# Mutating a minibinder against dihydrofolate reductase

The target is dihydrofolate reductase from the Parcubacteria group.

Target sequence: MNFSIIAAMGANNEIGKNGIMPWDIKADLKHFAQVTIGQKNNAVIMGRKTWESIPEQFRPLKNRLNAVLSRRTDFKAPDEVLHYESLTQVLKELANKNLDEIFIIGGGSLYHEAIRRAECQKIYLTEVQGHFLADTYFPPIPPEFKKTGETNLWSEGQYNFKFIIYEKNG

Starting binder sequence: MDLAEYMRRFISMGPDVDSERLRELYDEVSRYIRENADSLSPEEARQAKSFRSKLEMFLELLADDGGSSSDSDILSDYVLMFFSIQ

Computed backbone of the complex, before any changes:
């Protein structure tokens, strides 16, 4: 089962500082929802720490099948949320679900693992201009990915950014 | 306390987040920004103010109770604005 990554990063691949995104761009949040919901039957895959960081009243993410990767035996999630121990397991099981698109939404270790997988065919990337203090970074995009879509520059407050699509040209 | 410690405190609230704790954090971050205005680099100041803006937005979302289905869809996604990666 092929999947997409969706992420936002600064000019030097910055994605987070102390577990928190360095910017507050409402247009990027709308973009995330529009892409991952898509008026389709989609799933989102996230790591355990990302899941546990979301307060209970705000999870699962609505209108998308949520899957959480964790090897913890004491992990508990609502019945409508899927739990698997590995990316290999979740991709195998989701292949049976008649899904339109599967998105890896983070965290950082999951991005680094996922981008190297053959099943990673597409990256939705918000590129935020500027330098940001960060301790977590998006992995280098492998050379087999090519930019296939790019918006004009958007502005919101002090932030300038583009929405970009990379795809493998196999 | 520095900005990193305020951010870690927010992350540690997780399932226990509520308006009272969030308001306390908002006030402490506001004071931090004000008291350190002359010593913060431009990047530090911008990211501190961004963090405060996220706390303010979160307080507003909690006050709305998140009752409508339209608000519920958007509300869940707003939370991702705070949790890039753990």

Every structure and effect reported here comes from computational prediction, not measurement.

## 1. G14I, L75A and L80R

Binder Gly14 grazes target Pro55, while Leu75 and Leu80 rest against target Phe58 and Phe32, respectively. According to the prediction, this variant binds better than the starting design, and it becomes the running best.

Ile14 packs against target Ser53 and Pro55, and Ala75 still meets Phe58. Arg80 lies along target Ala7, Met21, Leu29 and Phe32 and forms a salt bridge with Asp28. Arginine plausibly suits a nonpolar pocket containing an acid, though no mutation is isolated here.

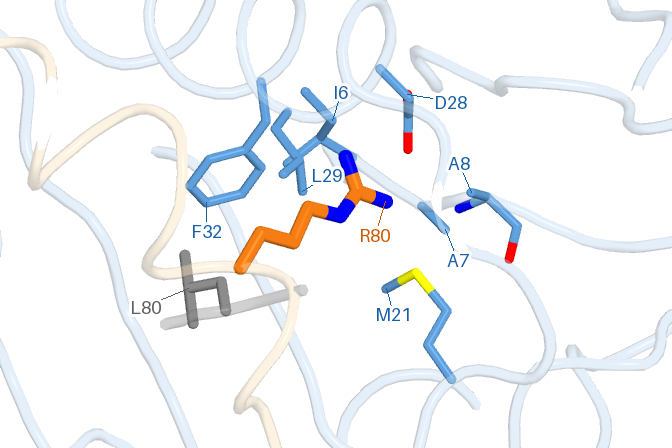
L80R, with the old side chain gray, the new one orange, and target residues including Met21, Asp28 and Phe32 blue. The close-ups each come from a single predicted structure, whose polar contacts are dashed; some don't hold up in repeat predictions, and the text doesn't count them.

## 2. A4Y, V17W and F51V

Binder Ala4, Val17 and Phe51 lightly touch target Asn18, Gln57 and Ile20, respectively. Introducing these mutations is predicted to lower binding sharply, so the running best stands.

No reliable pose emerges. The two added aromatic rings may crowd the interface, but there are no contacts to confirm this.

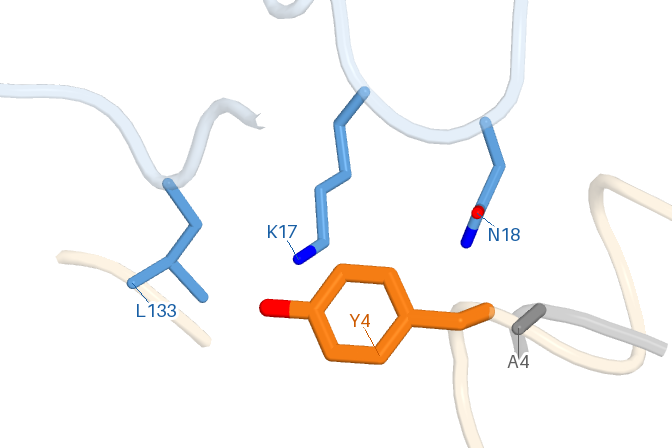
A4Y with target Lys17, Asn18 and Leu133.

## 3. K54R, D71H and F83Y

Binder Lys54 touches target Ile20 and Asp24 and hydrogen-bonds to the Met21 and Trp23 backbone. Binder Asp71 pairs with target Lys62, and Phe83 sits among target Phe32, Thr50, Ile54 and Ile105. The combination is a large predicted loss for binding and is discarded.

Arg54 keeps the backbone bonds but leaves target Asp24, His71 loses the salt bridge, and Tyr83 meets only target Ser53. Any of these changes could contribute.

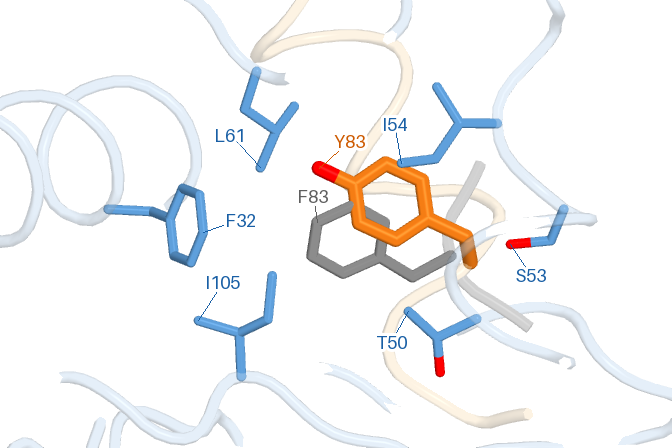
F83Y with target Phe32, Thr50, Ser53, Ile54 and Ile105.

## 4. S76D and F83Q

Binder Ser76, in helix 4, hydrogen-bonds to target Arg64, while Phe83 in the tail occupies its largely nonpolar patch. Given both mutations, predicted binding rises, making this the running best.

Asp76 forms a salt bridge with target Arg64 and contacts Phe32 and Ala33. Gln83 finds different partners, hydrogen-bonding to target Tyr111 and the backbone of Ala8 and Ile15. Either the charge pairing or the amide's new bonds could explain the gain.

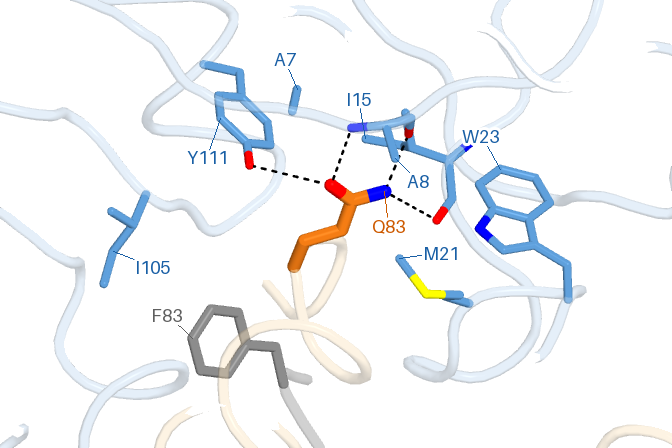
F83Q, with the old binder laid onto the new pose, near target Ala8, Ile15, Met21 and Tyr111.

## 5. F82N

Binder Phe82, at the end of helix 4, lies against target Gly19, Ile20 and Ser53. Summary for F82N: a predicted improvement, carried forward as the running best.

Asn82 retains only target Ser53. Elsewhere, binder Phe10 and Ile14 reach target Ile20 and Ile54, and Pro15 gains a backbone bond to target Glu56, although Gln83 loses its bond to target Gly108. Removing the ring may let helix 1 settle closer.

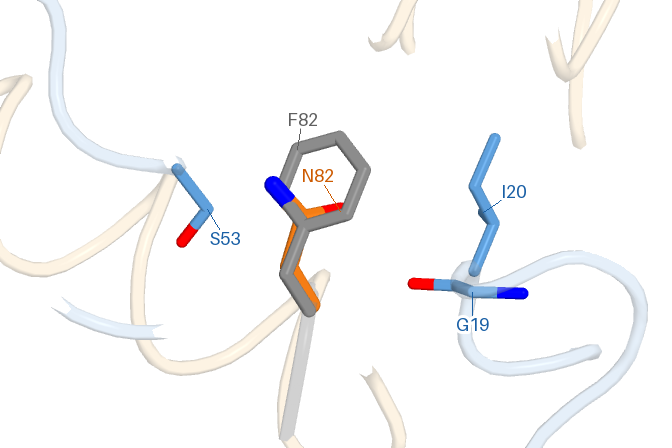
F82N with target Gly19, Ile20 and Ser53.

## 6. F10W

Binder Phe10, in helix 1, leans on target Ile20. According to the prediction, the F10W variant binds worse than the running best, so phenylalanine stays.

Trp10 also meets target Ile20, without finding another partner. The larger ring may fit less comfortably, but the contacts do not explain the decline.

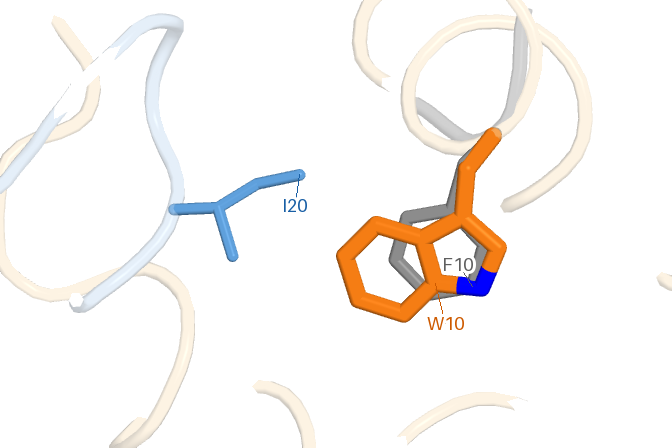
F10W with target Ile20.

## 7. Q47L and Q83F

Binder Gln47, in helix 3, touches target Pro22 and Leu133 and bonds to the latter's backbone. Gln83 bonds to target Ala8, Ile15 and Tyr111. Introducing both mutations is expected to lower binding greatly, and neither is kept.

Leu47 contacts target Lys17, Pro22 and Leu133, and Phe83 rests on target Tyr111. Both positions lose their hydrogen bonds, suggesting that nonpolar packing is a poor substitute at one or both.

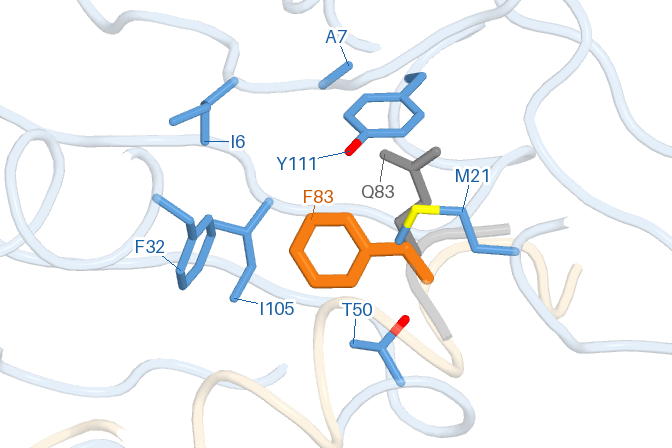
Q83F with target Met21, Phe32 and Tyr111.

## 8. S84G

Binder Ser84, in the tail, sits against target Ile15 and Thr136. S84G is binding-neutral in the prediction, and the running best keeps serine.

Gly84 trades that packing for a backbone bond with target Gly19. Binder Gln83 gains packing with target Ile15 but loses its bond to Tyr111. These exchanges may roughly cancel.

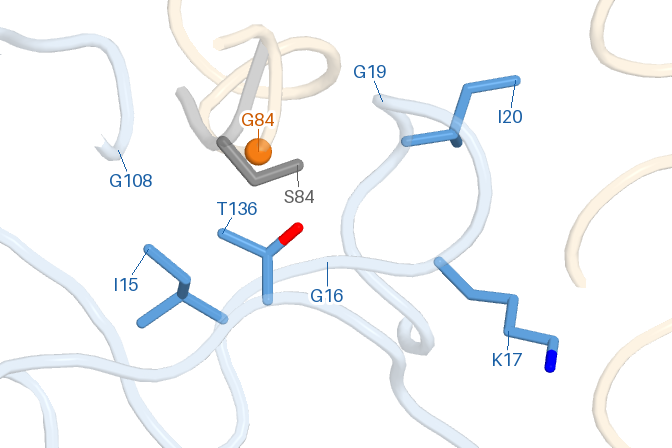
S84G with target Ile15, Gly19 and Thr136.

## 9. E44K, D76N and M81K

Binder Glu44 touches target Leu133, Asp76 pairs with target Arg64, and Met81 shares a backbone bond with target Met21. Given these mutations, computed binding drops steeply, and the variant is set aside.

The binder cannot be placed with confidence. Each mutation makes it more positive, and Asn76 cannot form a salt bridge, but the cause remains unresolved.

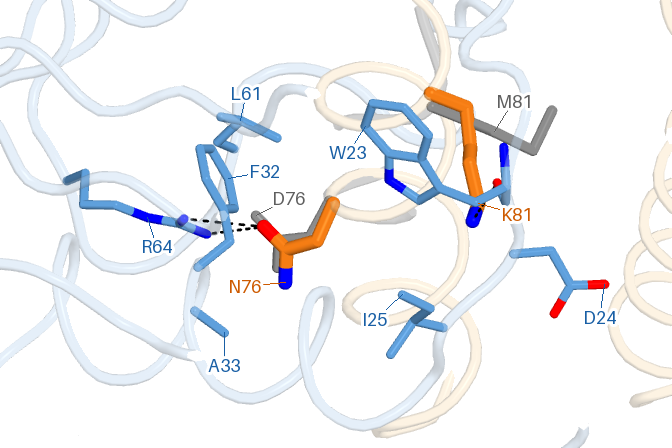
M81K and D76N with target Trp23, Asp24, Phe32 and Arg64.

## 10. F51I and S84L

Binder Phe51 contacts target Ile20 from helix 3, and Ser84 adjoins target Ile15 and Thr136. Summary for this pair: a major predicted setback, leaving the running best unchanged.

There is no dependable pose to inspect. Leucine may be too large for position 84, or the branched isoleucine may suit helix 3 poorly.

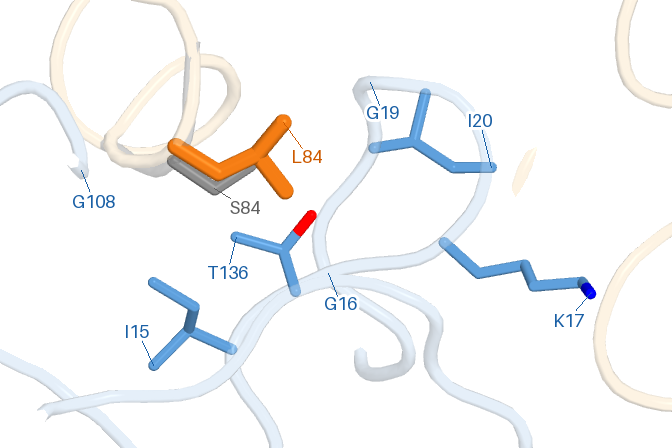
S84L with target Ile15, Gly16 and Thr136.

## 11. P15D, R46H and R80L

Binder Pro15 and Arg46 bond to the backbone of target Glu56 and His131, respectively, and Arg80 pairs with target Asp28. According to the prediction, this variant binds far worse than the running best, and it is dropped.

Asp15 has no stable contact, while His46 shifts to target Phe132, Gln158 and Tyr159. Leu80 keeps target Met21, Leu29 and Phe32 but loses Ala7 and Asp28. The missing salt bridge is a plausible cause, though it is not tested alone.

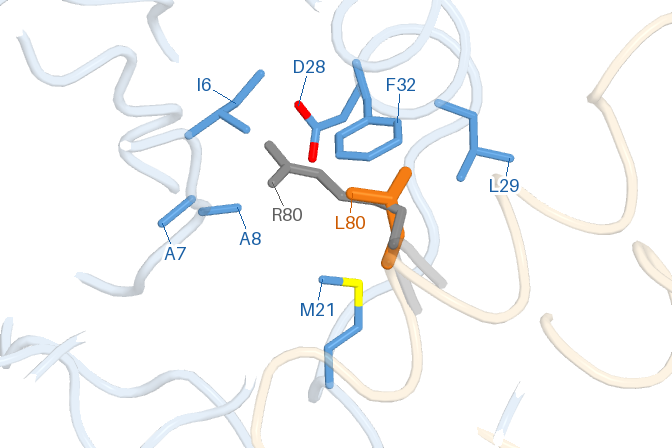
R80L with target Ala7, Met21, Asp28, Leu29 and Phe32.

## 12. M7Q, K54I and S84T

Binder Met7 lies on target Asn18 and Ile20, Lys54 bonds to target Met21 and Trp23, and Ser84 meets target Ile15 and Thr136. Introducing these mutations is predicted to lower binding substantially, so none is retained.

Gln7 adds a hydrogen bond to target Asn18, and Thr84 adds contact with target Gly16. Ile54 only brushes its neighbours and cannot donate side-chain hydrogen bonds, which makes it a likely contributor.

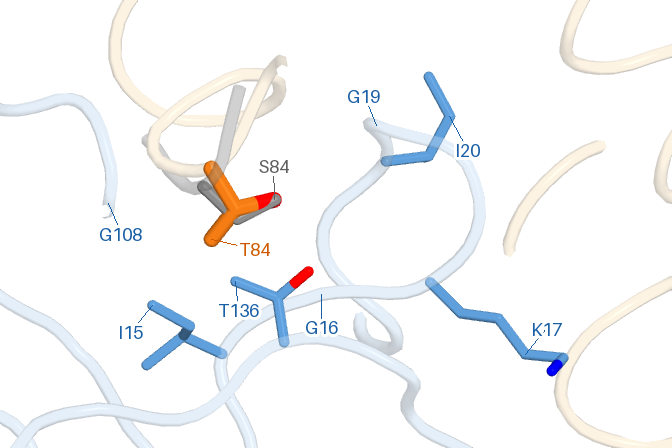
S84T with target Ile15, Gly16 and Thr136.

## 13. A4M

Binder Ala4, early in helix 1, just reaches target Asn18. A4M is a large predicted loss for binding, and alanine remains.

Met4 packs against target Asn18, while binder Pro15 loses its bond to target Glu56. Extra bulk may displace helix 1, which would also fit the A4Y variant, though the contacts change little for so large an effect.

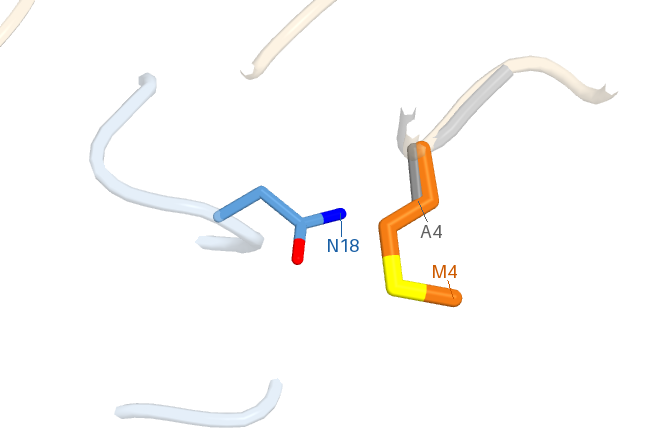
A4M with target Asn18.

## 14. R8Y, F10T and V79A

Binder Arg8 skims target Asn18, Phe10 meets target Ile20, and Val79 nestles among target Phe32, Ile54 and Leu61. Given these mutations, modelled binding drops sharply, so the running best holds.

The pose is too uncertain to read. Smaller side chains at positions 10 and 79 could remove useful hydrophobic packing, but R8Y may also matter.

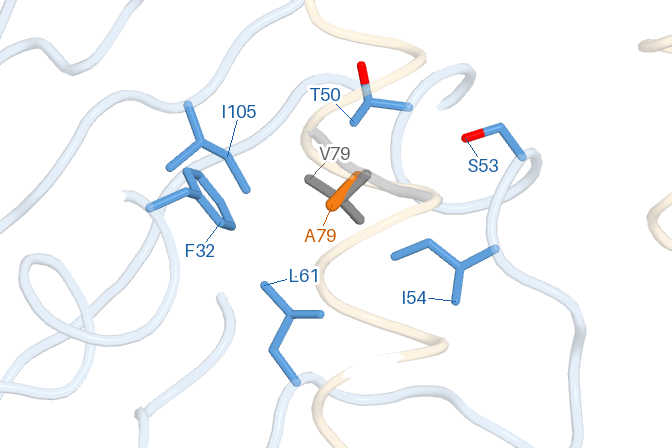
V79A with target Phe32, Ile54 and Leu61.

## 15. S53K and D71K

Binder Ser53 scarcely touches target Asp24, and the binder's loop residue Asp71 now pairs with target Lys30. Summary for these mutations: a neutral change in predicted binding, not carried forward.

Lys53 packs against target Asp24 in place of binder Lys54. Lys71 has no lasting contact, and binder Asp73 loses its salt bridge with target Lys62. These loop charge pairs seem dispensable, perhaps because water competes for them.

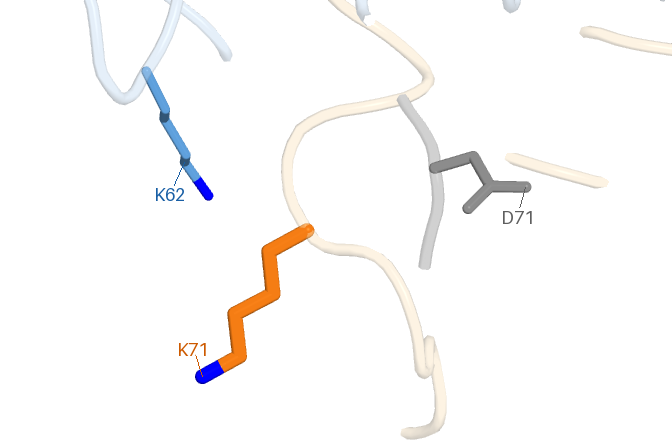
D71K, with the old binder laid onto the new pose, near target Lys62.

## 16. R8A, K54P and V79T

Binder Arg8 grazes target Asn18, Lys54 bonds to target Met21 and Trp23, and Val79 contacts target Phe32, Ile54 and Leu61. According to the prediction, this variant binds much worse than the running best, and it is discarded.

No trustworthy pose results. Proline probably disrupts helix 3, and threonine would bring a hydroxyl into a nonpolar patch, but their effects cannot be separated.

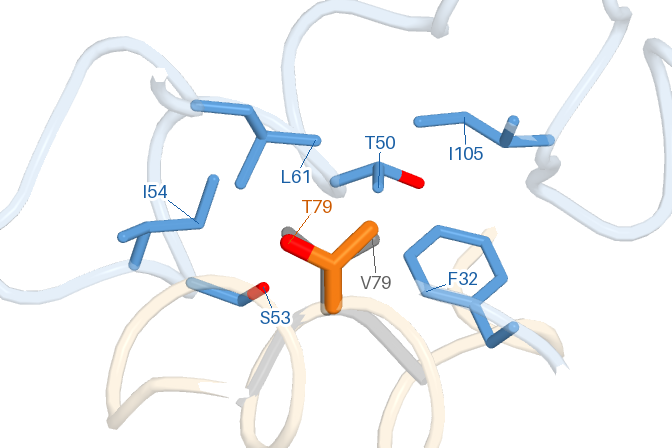
V79T with target Phe32, Ile54 and Leu61.

## 17. K54Q

Besides bonding to the target backbone, binder Lys54 packs against target Ile20, Met21 and Asp24. Introducing K54Q is expected to leave binding about intact, and the running best keeps lysine.

Gln54 loses the packing but preserves the bonds to target Met21 and Trp23. Hydrogen bonding therefore seems more important than charge here. Arginine also keeps these bonds in variant 3, whose loss may reflect its bulk or the accompanying mutations.

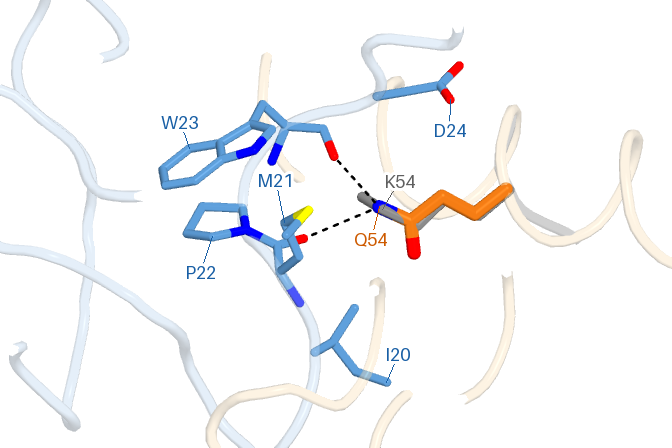
K54Q with target Ile20, Met21, Trp23 and Asp24.

## 18. D76G

Binder Asp76 rests against target Phe32 and Ala33 and forms a salt bridge with Arg64. D76G is a large computed loss for binding and is not adopted.

Gly76 only skims target Phe32 and Leu61. Binder Asp73 takes over target Arg64, apparently without compensating. Lost packing, the altered charge pairing and glycine's tendency to loosen helices could all contribute.

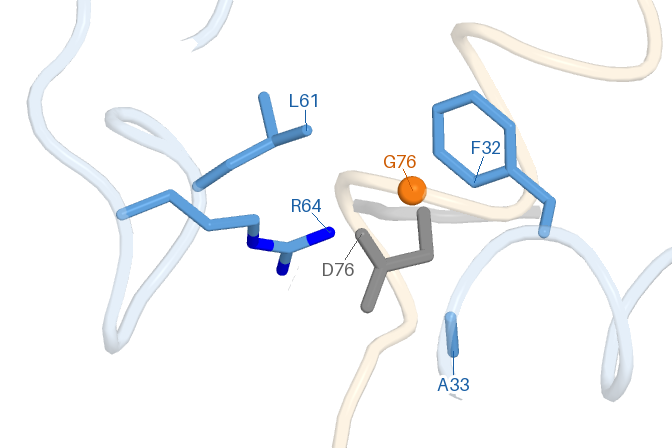
D76G with target Phe32, Ala33, Leu61 and Arg64.

## What this target wants from a binder

The best design is variant 5, which carries G14I, L75A, S76D, L80R, F82N and F83Q. It is predicted to bind far better than the start, and its interface is modelled with confidence.

Final binder sequence: MDLAEYMRRFISMIPDVDSERLRELYDEVSRYIRENADSLSPEEARQAKSFRSKLEMFLELLADDGGSSSDSDIADDYVRMNQSIQ

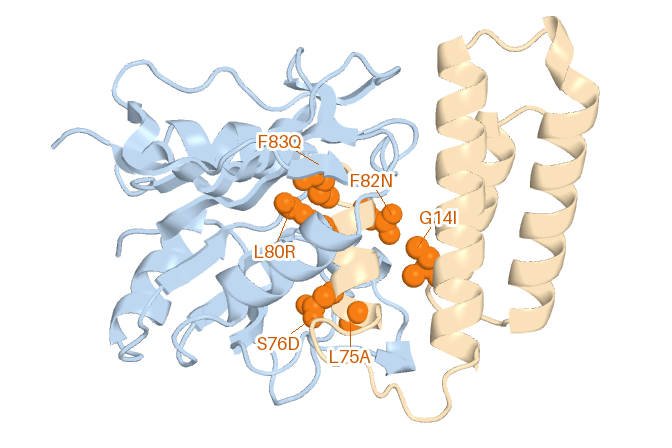
The final complex, with the target pale blue, the binder pale orange and side chains that differ from the start as orange spheres.

In helix 4 and the tail, the predictions favor polar groups with matching partners: Asp76 facing target Arg64, Arg80 reaching target Asp28, and Gln83 bonding to target Ala8, Ile15 and Tyr111. Of these, only position 76 is tested alone. They also favor asparagine over phenylalanine at 82, while Val79 supplies nonpolar packing against target Phe32, Ile54 and Leu61.

In helix 3, the favored designs offer hydrogen bonds to the target backbone, from Gln47 to target Leu133 and from lysine or glutamine at 54 to target Met21 and Trp23. In helix 1, they keep a small Ala4, with Phe10 against target Ile20 and Ile14 against target Pro55.

The clearest mutations to avoid are methionine at 4, glycine at 76 and, less severely, tryptophan at 10. Combined variants also caution against isoleucine or proline at 54, leucine at 80, aromatic rings at 83 and side chains larger than serine at 84.